The target is a glyoxalase-like domain-containing protein from Actinomycetes.

Target sequence: MAHIGSVVLKVADARRAAEFWTRTLDYELVNGPIGDESPVLAPKDGNGPTITLDEDDRTHLDLHVTGEAALRAEVERLIGLGAVRVPWTYPPGAGFVVLADTEGNAFCVVDTGQN

Starting minibinder: QKKKTKLDKYMERKLEALVEISDSEEEVEKKFEAFFEEYLGAPNPVKRRMKRIKKKYKKKFKKKLAKQ

Backbone model:
Amino acid sequence: MAHIGSVVLKVADARRAAEFWTRTLDYELVNGPIGDESPVLAPKDGNGPTITLDEDDRTHLDLHVTGEAALRAEVERLIGLGAVRVPWTYPPGAGFVVLADTEGNAFCVVDTGQN
Amino acid sequence: QKKKTKLDKYMERKLEALVEISDSEEEVEKKFEAFFEEYLGAPNPVKRRMKRIKKKYKKKFKKKLAKQ
């Protein structure tokens, strides 16, 4: 069964948002705000999902599972509950699936066991 | 003894090809940027894995230039 691994927030200015959120929550930046990657904030006590600040994607949940078989099984279970696949161009061995919930909100299920 | 995944093999094949045809750091940076454009919306764990492989092939390219 999946768990919430990250809350992905759509932001206009990821550096500004990181300053706000690390001052708002007891969270710290775990990959620097410098570079071409979305910043990731993690709880300092290790309890809870990360927050990913994304300038290029919409706000959504990333659900995590461990293992390719677990990913396939969880996606099938979620579709049986009413989720639908969202068209997406995957690289071979992508290790994630994009779905929409019953309300049309896109979310991802990600196999984090690949390291 | 880490096994390569399908994603690893795909990434390595694509980036190796770009390294082979590039003759300058500017050229390889532009080609890598264009290749990664399609994956900007991927989940962060997937992008981090891709970035590790990207760094490996940037080092490989620098070694190629040093042999000139």

Every judgment of binding here rests on a predicted interface, with structures and outcomes alike computed rather than measured.

The binder is first modified through R48Q, K51R and R52K, all in helix 3, and its predicted affinity holds steady. Arginine at 51 still lies against target E37 but lacks the lysine's salt bridge. Positions 48 and 52 contribute little before or after, and binder N44 gains a contact with target T52. The starting design remains the running best.

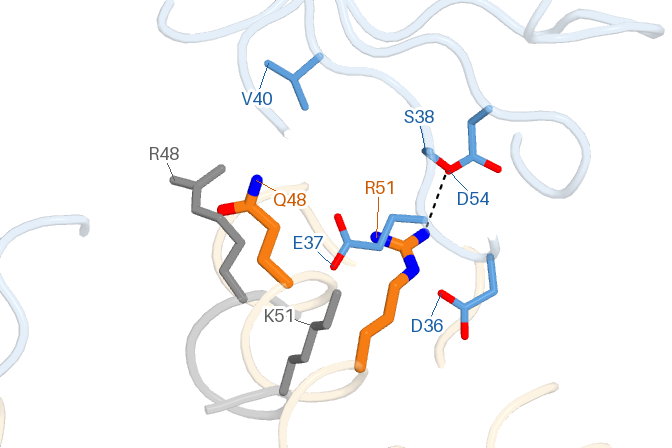
K51R and R48Q near target E37, S38 and V40, with old side chains in gray, new ones in orange and target residues in blue. Only one of the repeated predictions is pictured each time, with dashes for its possible hydrogen bonds; the text goes by what most predictions agree on, which may be fewer bonds.

According to the prediction, the P43S, K51N, R52Y variant binds far worse than the running best. P43, in the loop before helix 3, normally sits on a hydrophobic patch made by target F96, C108 and V110. Serine probably covers that patch poorly, and asparagine at 51 cannot form the salt bridge, but the variant has no reliable placement in which to check either idea.

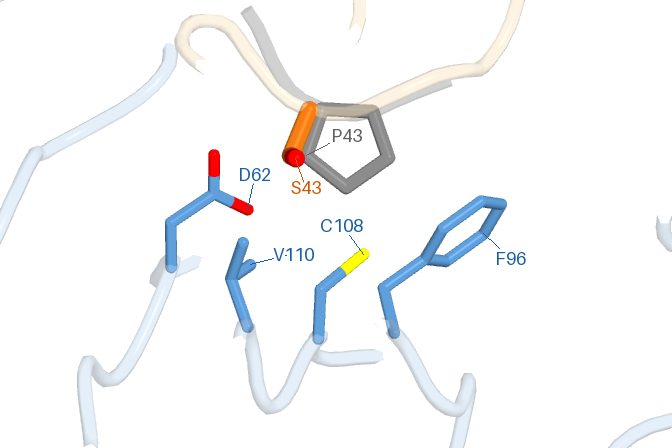
P43S, laid onto the earlier design's pose, beside target F96, C108 and V110.

In silico, L15M with P45I should raise affinity greatly. Near the start of helix 3, P45 only grazes target V110 and T112, whereas isoleucine packs against both and reaches target N115. Its neighbors engage too: binder L40 meets target D56, the G41 backbone hydrogen-bonds to target D57, and N44 to target T52. Position 15 in helix 1 makes no lasting contact either way, so the isoleucine is the likelier cause, though it is not tested alone. Both mutations are carried forward.

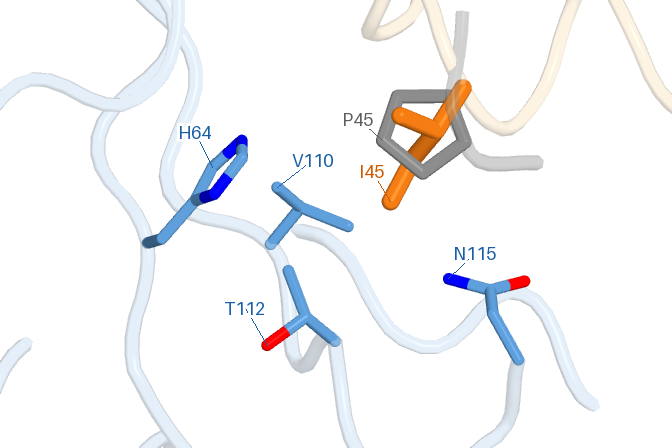
P45I with target V110, T112 and N115.

Taken together, K2R, F36L and R48Q appear to favor binding in the model. Positions 2, near the N-terminus, and 36, in helix 2, stay off the target, and Q48 only brushes target N31 and V40. Binder L40 gains a contact with target D57, while R52 loses a salt bridge to target E37. These contacts do not readily explain the gain, but all three mutations join the running best.

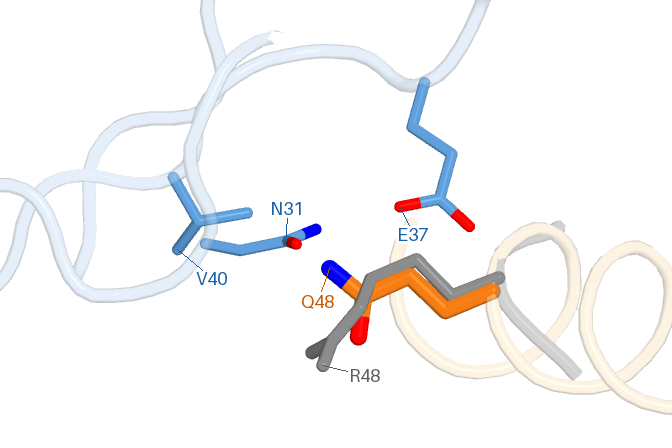
R48Q near target N31, E37 and V40.

The K6A, L7E, E38D variant is set against the running best, and its predicted binding is inferior. In helix 1, K6 rests on target P92 and G93, and L7 on target P91 and A94. Alanine hardly reaches this target loop, and glutamate keeps only P91, bringing a charge to a largely nonpolar surface. Either could account for the drop. Position 38 in helix 2 merely skims target W88 in both forms.

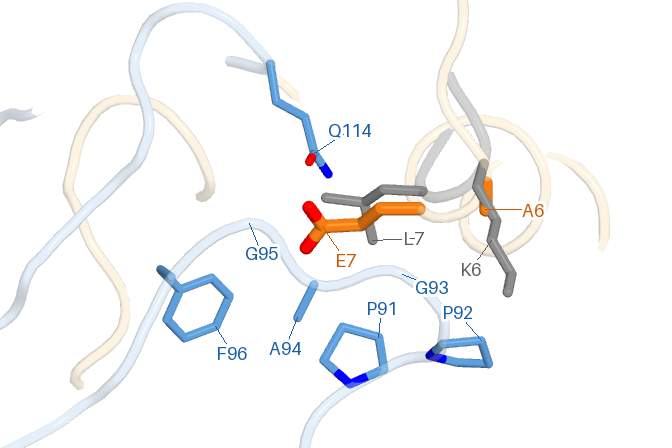
L7E and K6A along target P91, P92, G93 and A94.

With L7Y, N44Y and I45V, the binder's predicted affinity falls steeply, and no trustworthy complex emerges. In the running best, N44 hydrogen-bonds to target T52 and, through its backbone, to target D62. Tyrosine may be too bulky there or at position 7, while valine shortens the side chain that meets target V110 and N115.

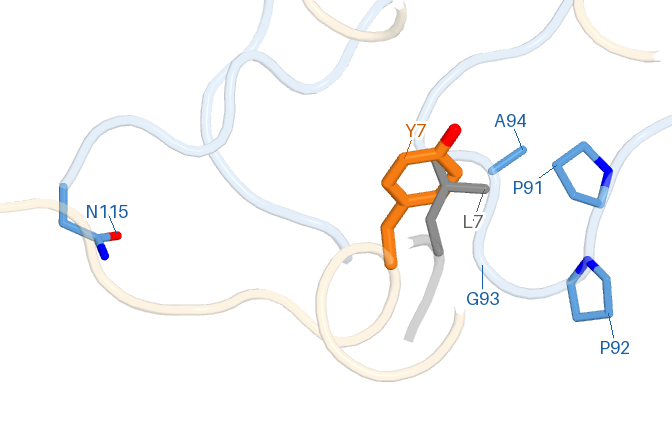
L7Y beside target P91, P92, G93 and A94.

The prediction has the L7Y, E38Q, L40G variant binding far worse than the running best. It cannot be placed with confidence, so only the old contacts offer clues. Besides the tyrosine replacing L7, glycine at 40 removes the side chain that lies on target D56 and D57, and may loosen the binder's loop.

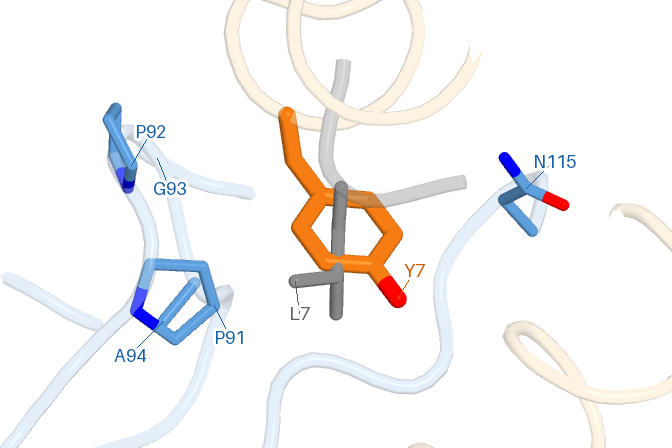
L7Y with the target's P91 to A94 loop and N115.

In silico, G41S, N44V and K47Q should lower affinity sharply. The binder shifts on the target, losing the backbone hydrogen bond from 41 to target D57, the bonds from 44 to target T52 and D62, and the salt bridges from 47 to target D54 and D57. Binder K6 and L40 also lose contacts. Valine has no side-chain hydrogen-bonding group and glutamine no charge, so several polar anchors probably fail at once.

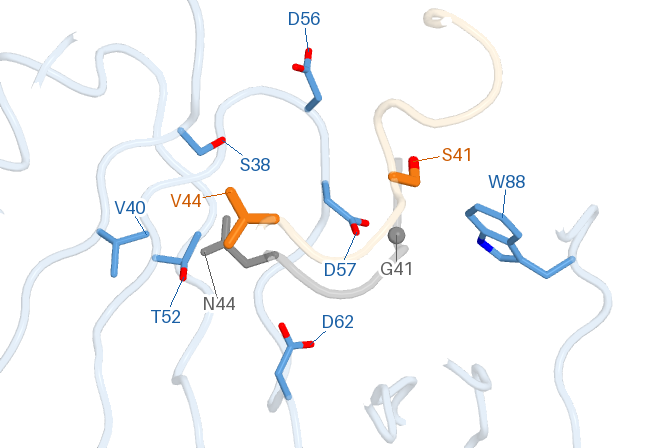
N44V and G41S among target T52, D57, D62 and W88.

As a set, K6R, L7Y and E38R appear to strongly disfavor binding in the model. R6 keeps target G93 but loses P92, Y7 keeps target P91 but loses A94, and R38 only grazes target W88. Binder L40 comes away from target D56 and D57. New contacts from M11 to target P91 and from R52 to target E37 evidently do not compensate. All three Y7 variants fare badly, though each carries other mutations.

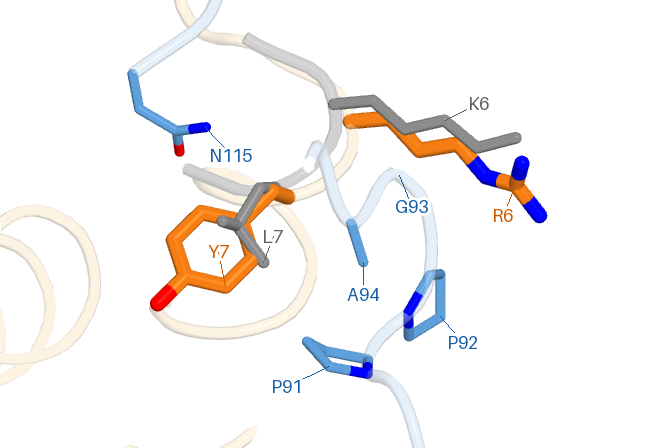
L7Y and K6R next to target P91, P92, G93 and A94.

When the A42L, R49L, K55H variant is compared with the running best, its computed binding is far inferior, with no dependable pose. The small loop residue A42 nestles against target W88 and F96, where leucine may fit less well. The two helix 3 mutations remove the groups behind R49's hydrogen bond to target N115 and K55's salt bridge to target E37.

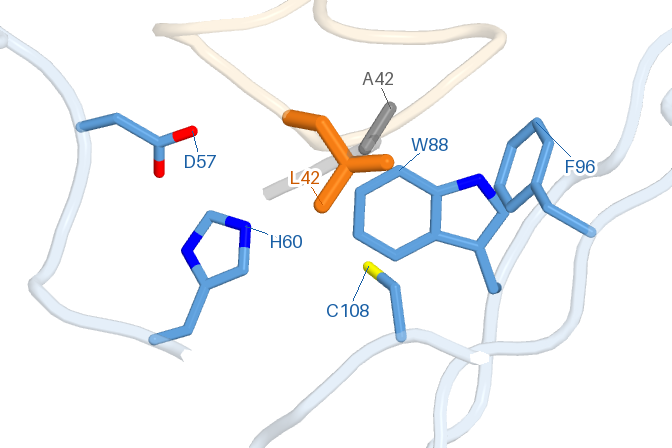
A42L, laid onto the earlier design's pose, near target H60, W88 and F96.

The binder is next modified through E33D, N44S and K47R, and its predicted affinity rises. The smaller S44 preserves the hydrogen bond to target T52 and the backbone bond to target D62. R47 keeps both salt bridges to target D54 and D57 and adds packing against D57, plausibly because its broad guanidinium group suits a pair of carboxylates. Binder Q48 now rests on target S38 and hydrogen-bonds to its backbone, while position 33 in helix 2 stays out of contact. The credit cannot be divided, and all three mutations are carried forward.

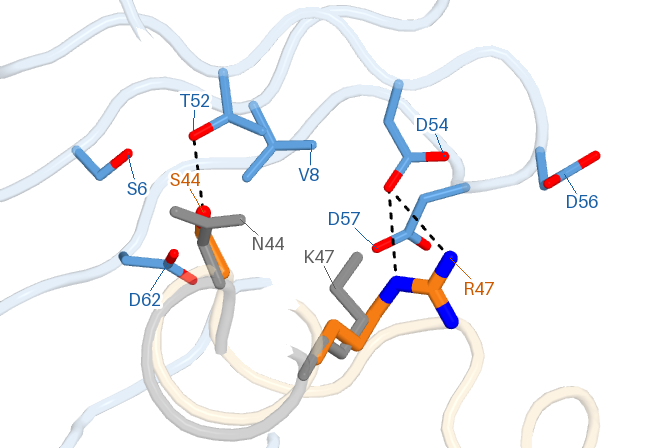
N44S and K47R with target T52, D54, D57 and D62.

According to the prediction, the L7Q, A42M, Q48K variant binds much more weakly than the running best. No convincing complex is found, but each mutation disturbs an existing contact. Glutamine puts a polar group by target P91 and A94, and lysine replaces the amide at target S38. Methionine enlarges A42, which sits against the two aromatic rings while its backbone bonds to target H60.

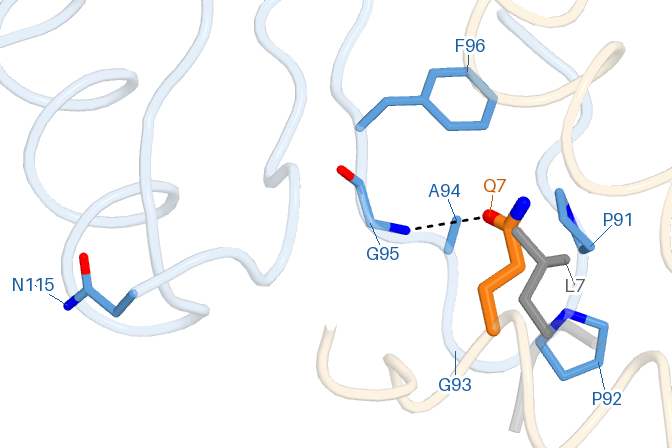
L7Q near target P91, A94 and F96.

In silico, R47Q, Q48M and R49H should lower affinity. Q47 makes a hydrogen bond to target D57 in place of the salt bridges, M48 trades target S38 for packing on target V40, and H49 lets go of target N115. Binder S44 gains a hydrogen bond to target D62, but A42 and K51 lose theirs to target H60 and S38. This face of helix 3 seems to depend on charge and hydrogen bonding.

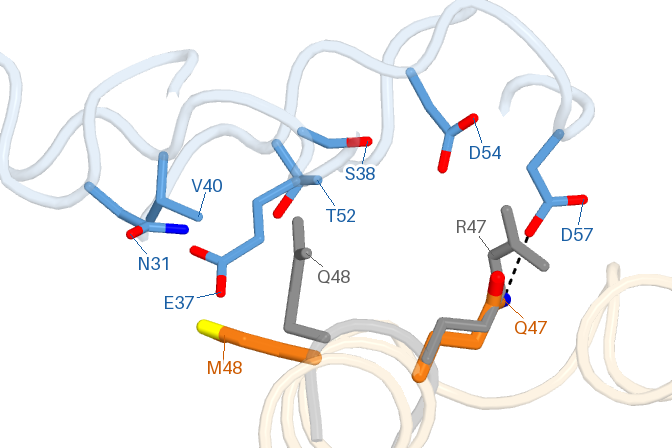
Q48M and R47Q facing target S38, V40, D54 and D57.

In combination, R47Y, Q48L and R49F appear to disfavor modelled binding heavily. Y47 touches target D54 without a salt bridge, and F49 finds no stable partner. L48 spreads over target S38, V40 and T52 but gives up the glutamine's hydrogen bond, and binder S44 switches its bonding from target T52 to S6 and D62. Extra hydrophobic contact looks a poor exchange for the polar network.

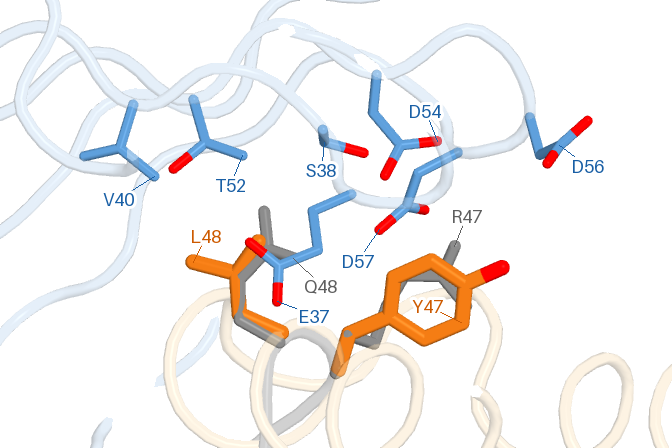
Q48L and R47Y among target S38, V40, T52 and D54.

Set against the running best, the L7F, S44T variant is predicted to bind less well. T44 reproduces the serine's contacts, while F7 keeps target P91 but loses A94, as glutamate and tyrosine do. Binder A42 also loses its backbone bond to target H60, and Q48 its packing on target S38. Either the ring or the added methyl group could be nudging the binder out of register.

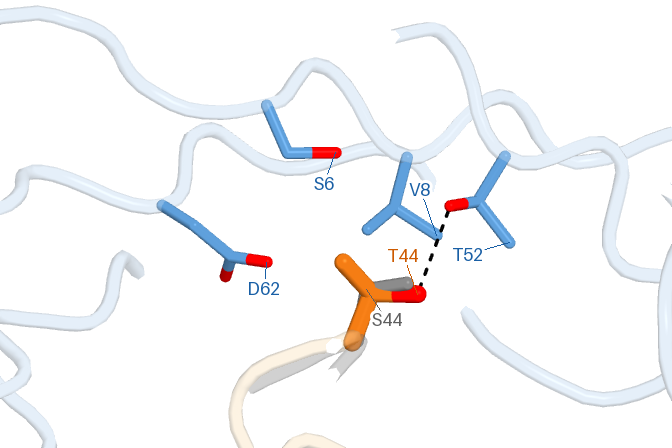
S44T with target S6, V8, T52 and D62.

With A42E, R47W and R52N, predicted affinity falls a long way, and the binder's placement is uncertain. Glutamate at 42 adds negative charge near an acidic surface just as tryptophan removes the positive charge that pairs with target D54 and D57. Position 52 also gives up the arginine that lies against target E37. Poorer charge complementarity is a reasonable guess.

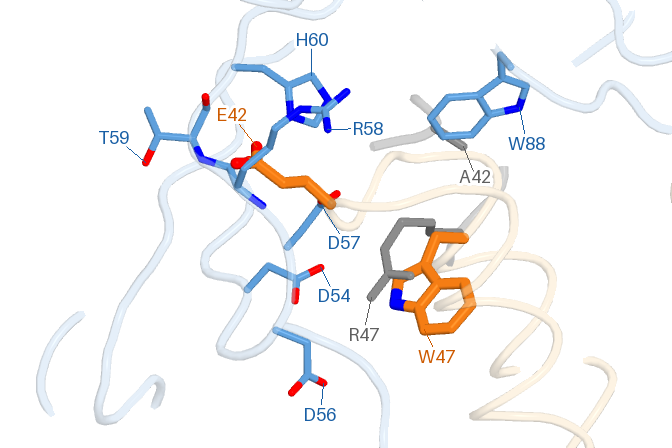
A42E and R47W, laid onto the earlier design's pose, near target D54, D57, H60 and W88.

By the prediction, the A42L, R47W variant binds far worse than the running best. L42 retains the alanine's contacts with target H60, W88 and F96, so a larger residue can be accommodated, though perhaps at a cost. W47 offers only a hydrogen bond to target D54. Binder K51 loses its packing on target E37 and K54 its salt bridge to target D36, while V46 gains a contact with target N115. The lost ion pairs are the likelier explanation, although neither mutation is isolated.

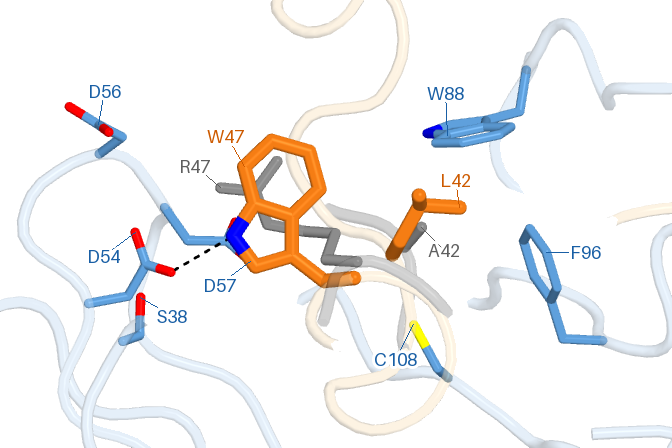
A42L and R47W beside target D54, D57, W88 and F96.

The best design overall is the E33D, N44S, K47R variant, which also inherits L15M, P45I, K2R, F36L and R48Q. It is predicted to bind far better than the starting design, and its interface is modelled with confidence.

Final sequence: QRKKTKLDKYMERKMEALVEISDSEEEVEKKFDAFLEEYLGAPSIVRQRMKRIKKKYKKKFKKKLAKQ

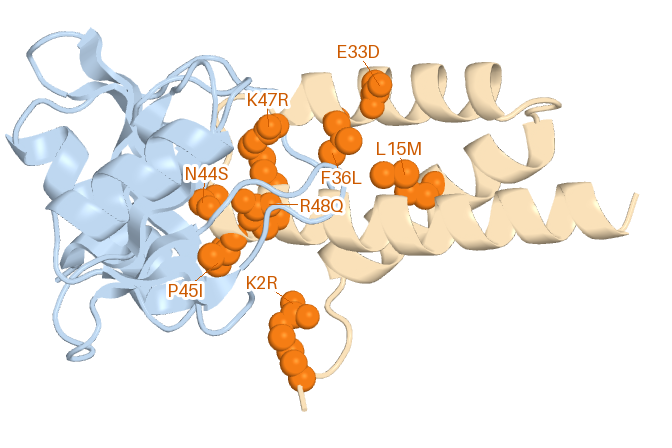
The whole final complex, with the target in pale blue, the binder in pale orange and the side chains that differ from the start as orange spheres.

Against this target, the predictions favor an interface centered on the binder's 40 to 43 loop and the beginning of helix 3. Its nonpolar part uses alanine at 42 on target W88 and F96, proline at 43 on target F96, C108 and V110, isoleucine at 45 on target V110 and N115, and valine at 46 on target F96. Leucine at 40 and glycine at 41 lay the loop along target D56 and D57. Alongside, binder K6, L7, Y10 and Y39 cover the target's P91 to A94 loop, and no variant that replaces L7 does as well.

The polar part favors a small hydrogen-bonding residue at 44, serine or asparagine, for target T52, and a positive charge at 47, arginine in the best design, for target D54 and D57. Glutamine at 48 serves target S38, arginine at 49 serves target N115, and basic residues farther along helix 3 face target D36 and E37. Because the mutations come in groups, each preference is an inference. On that evidence, the predictions favor avoiding aromatic or polar residues at 7, enlarging 42, replacing P43, putting branched or bulky residues at 44, and exchanging the charged and polar side chains at 47 to 49 for hydrophobic ones.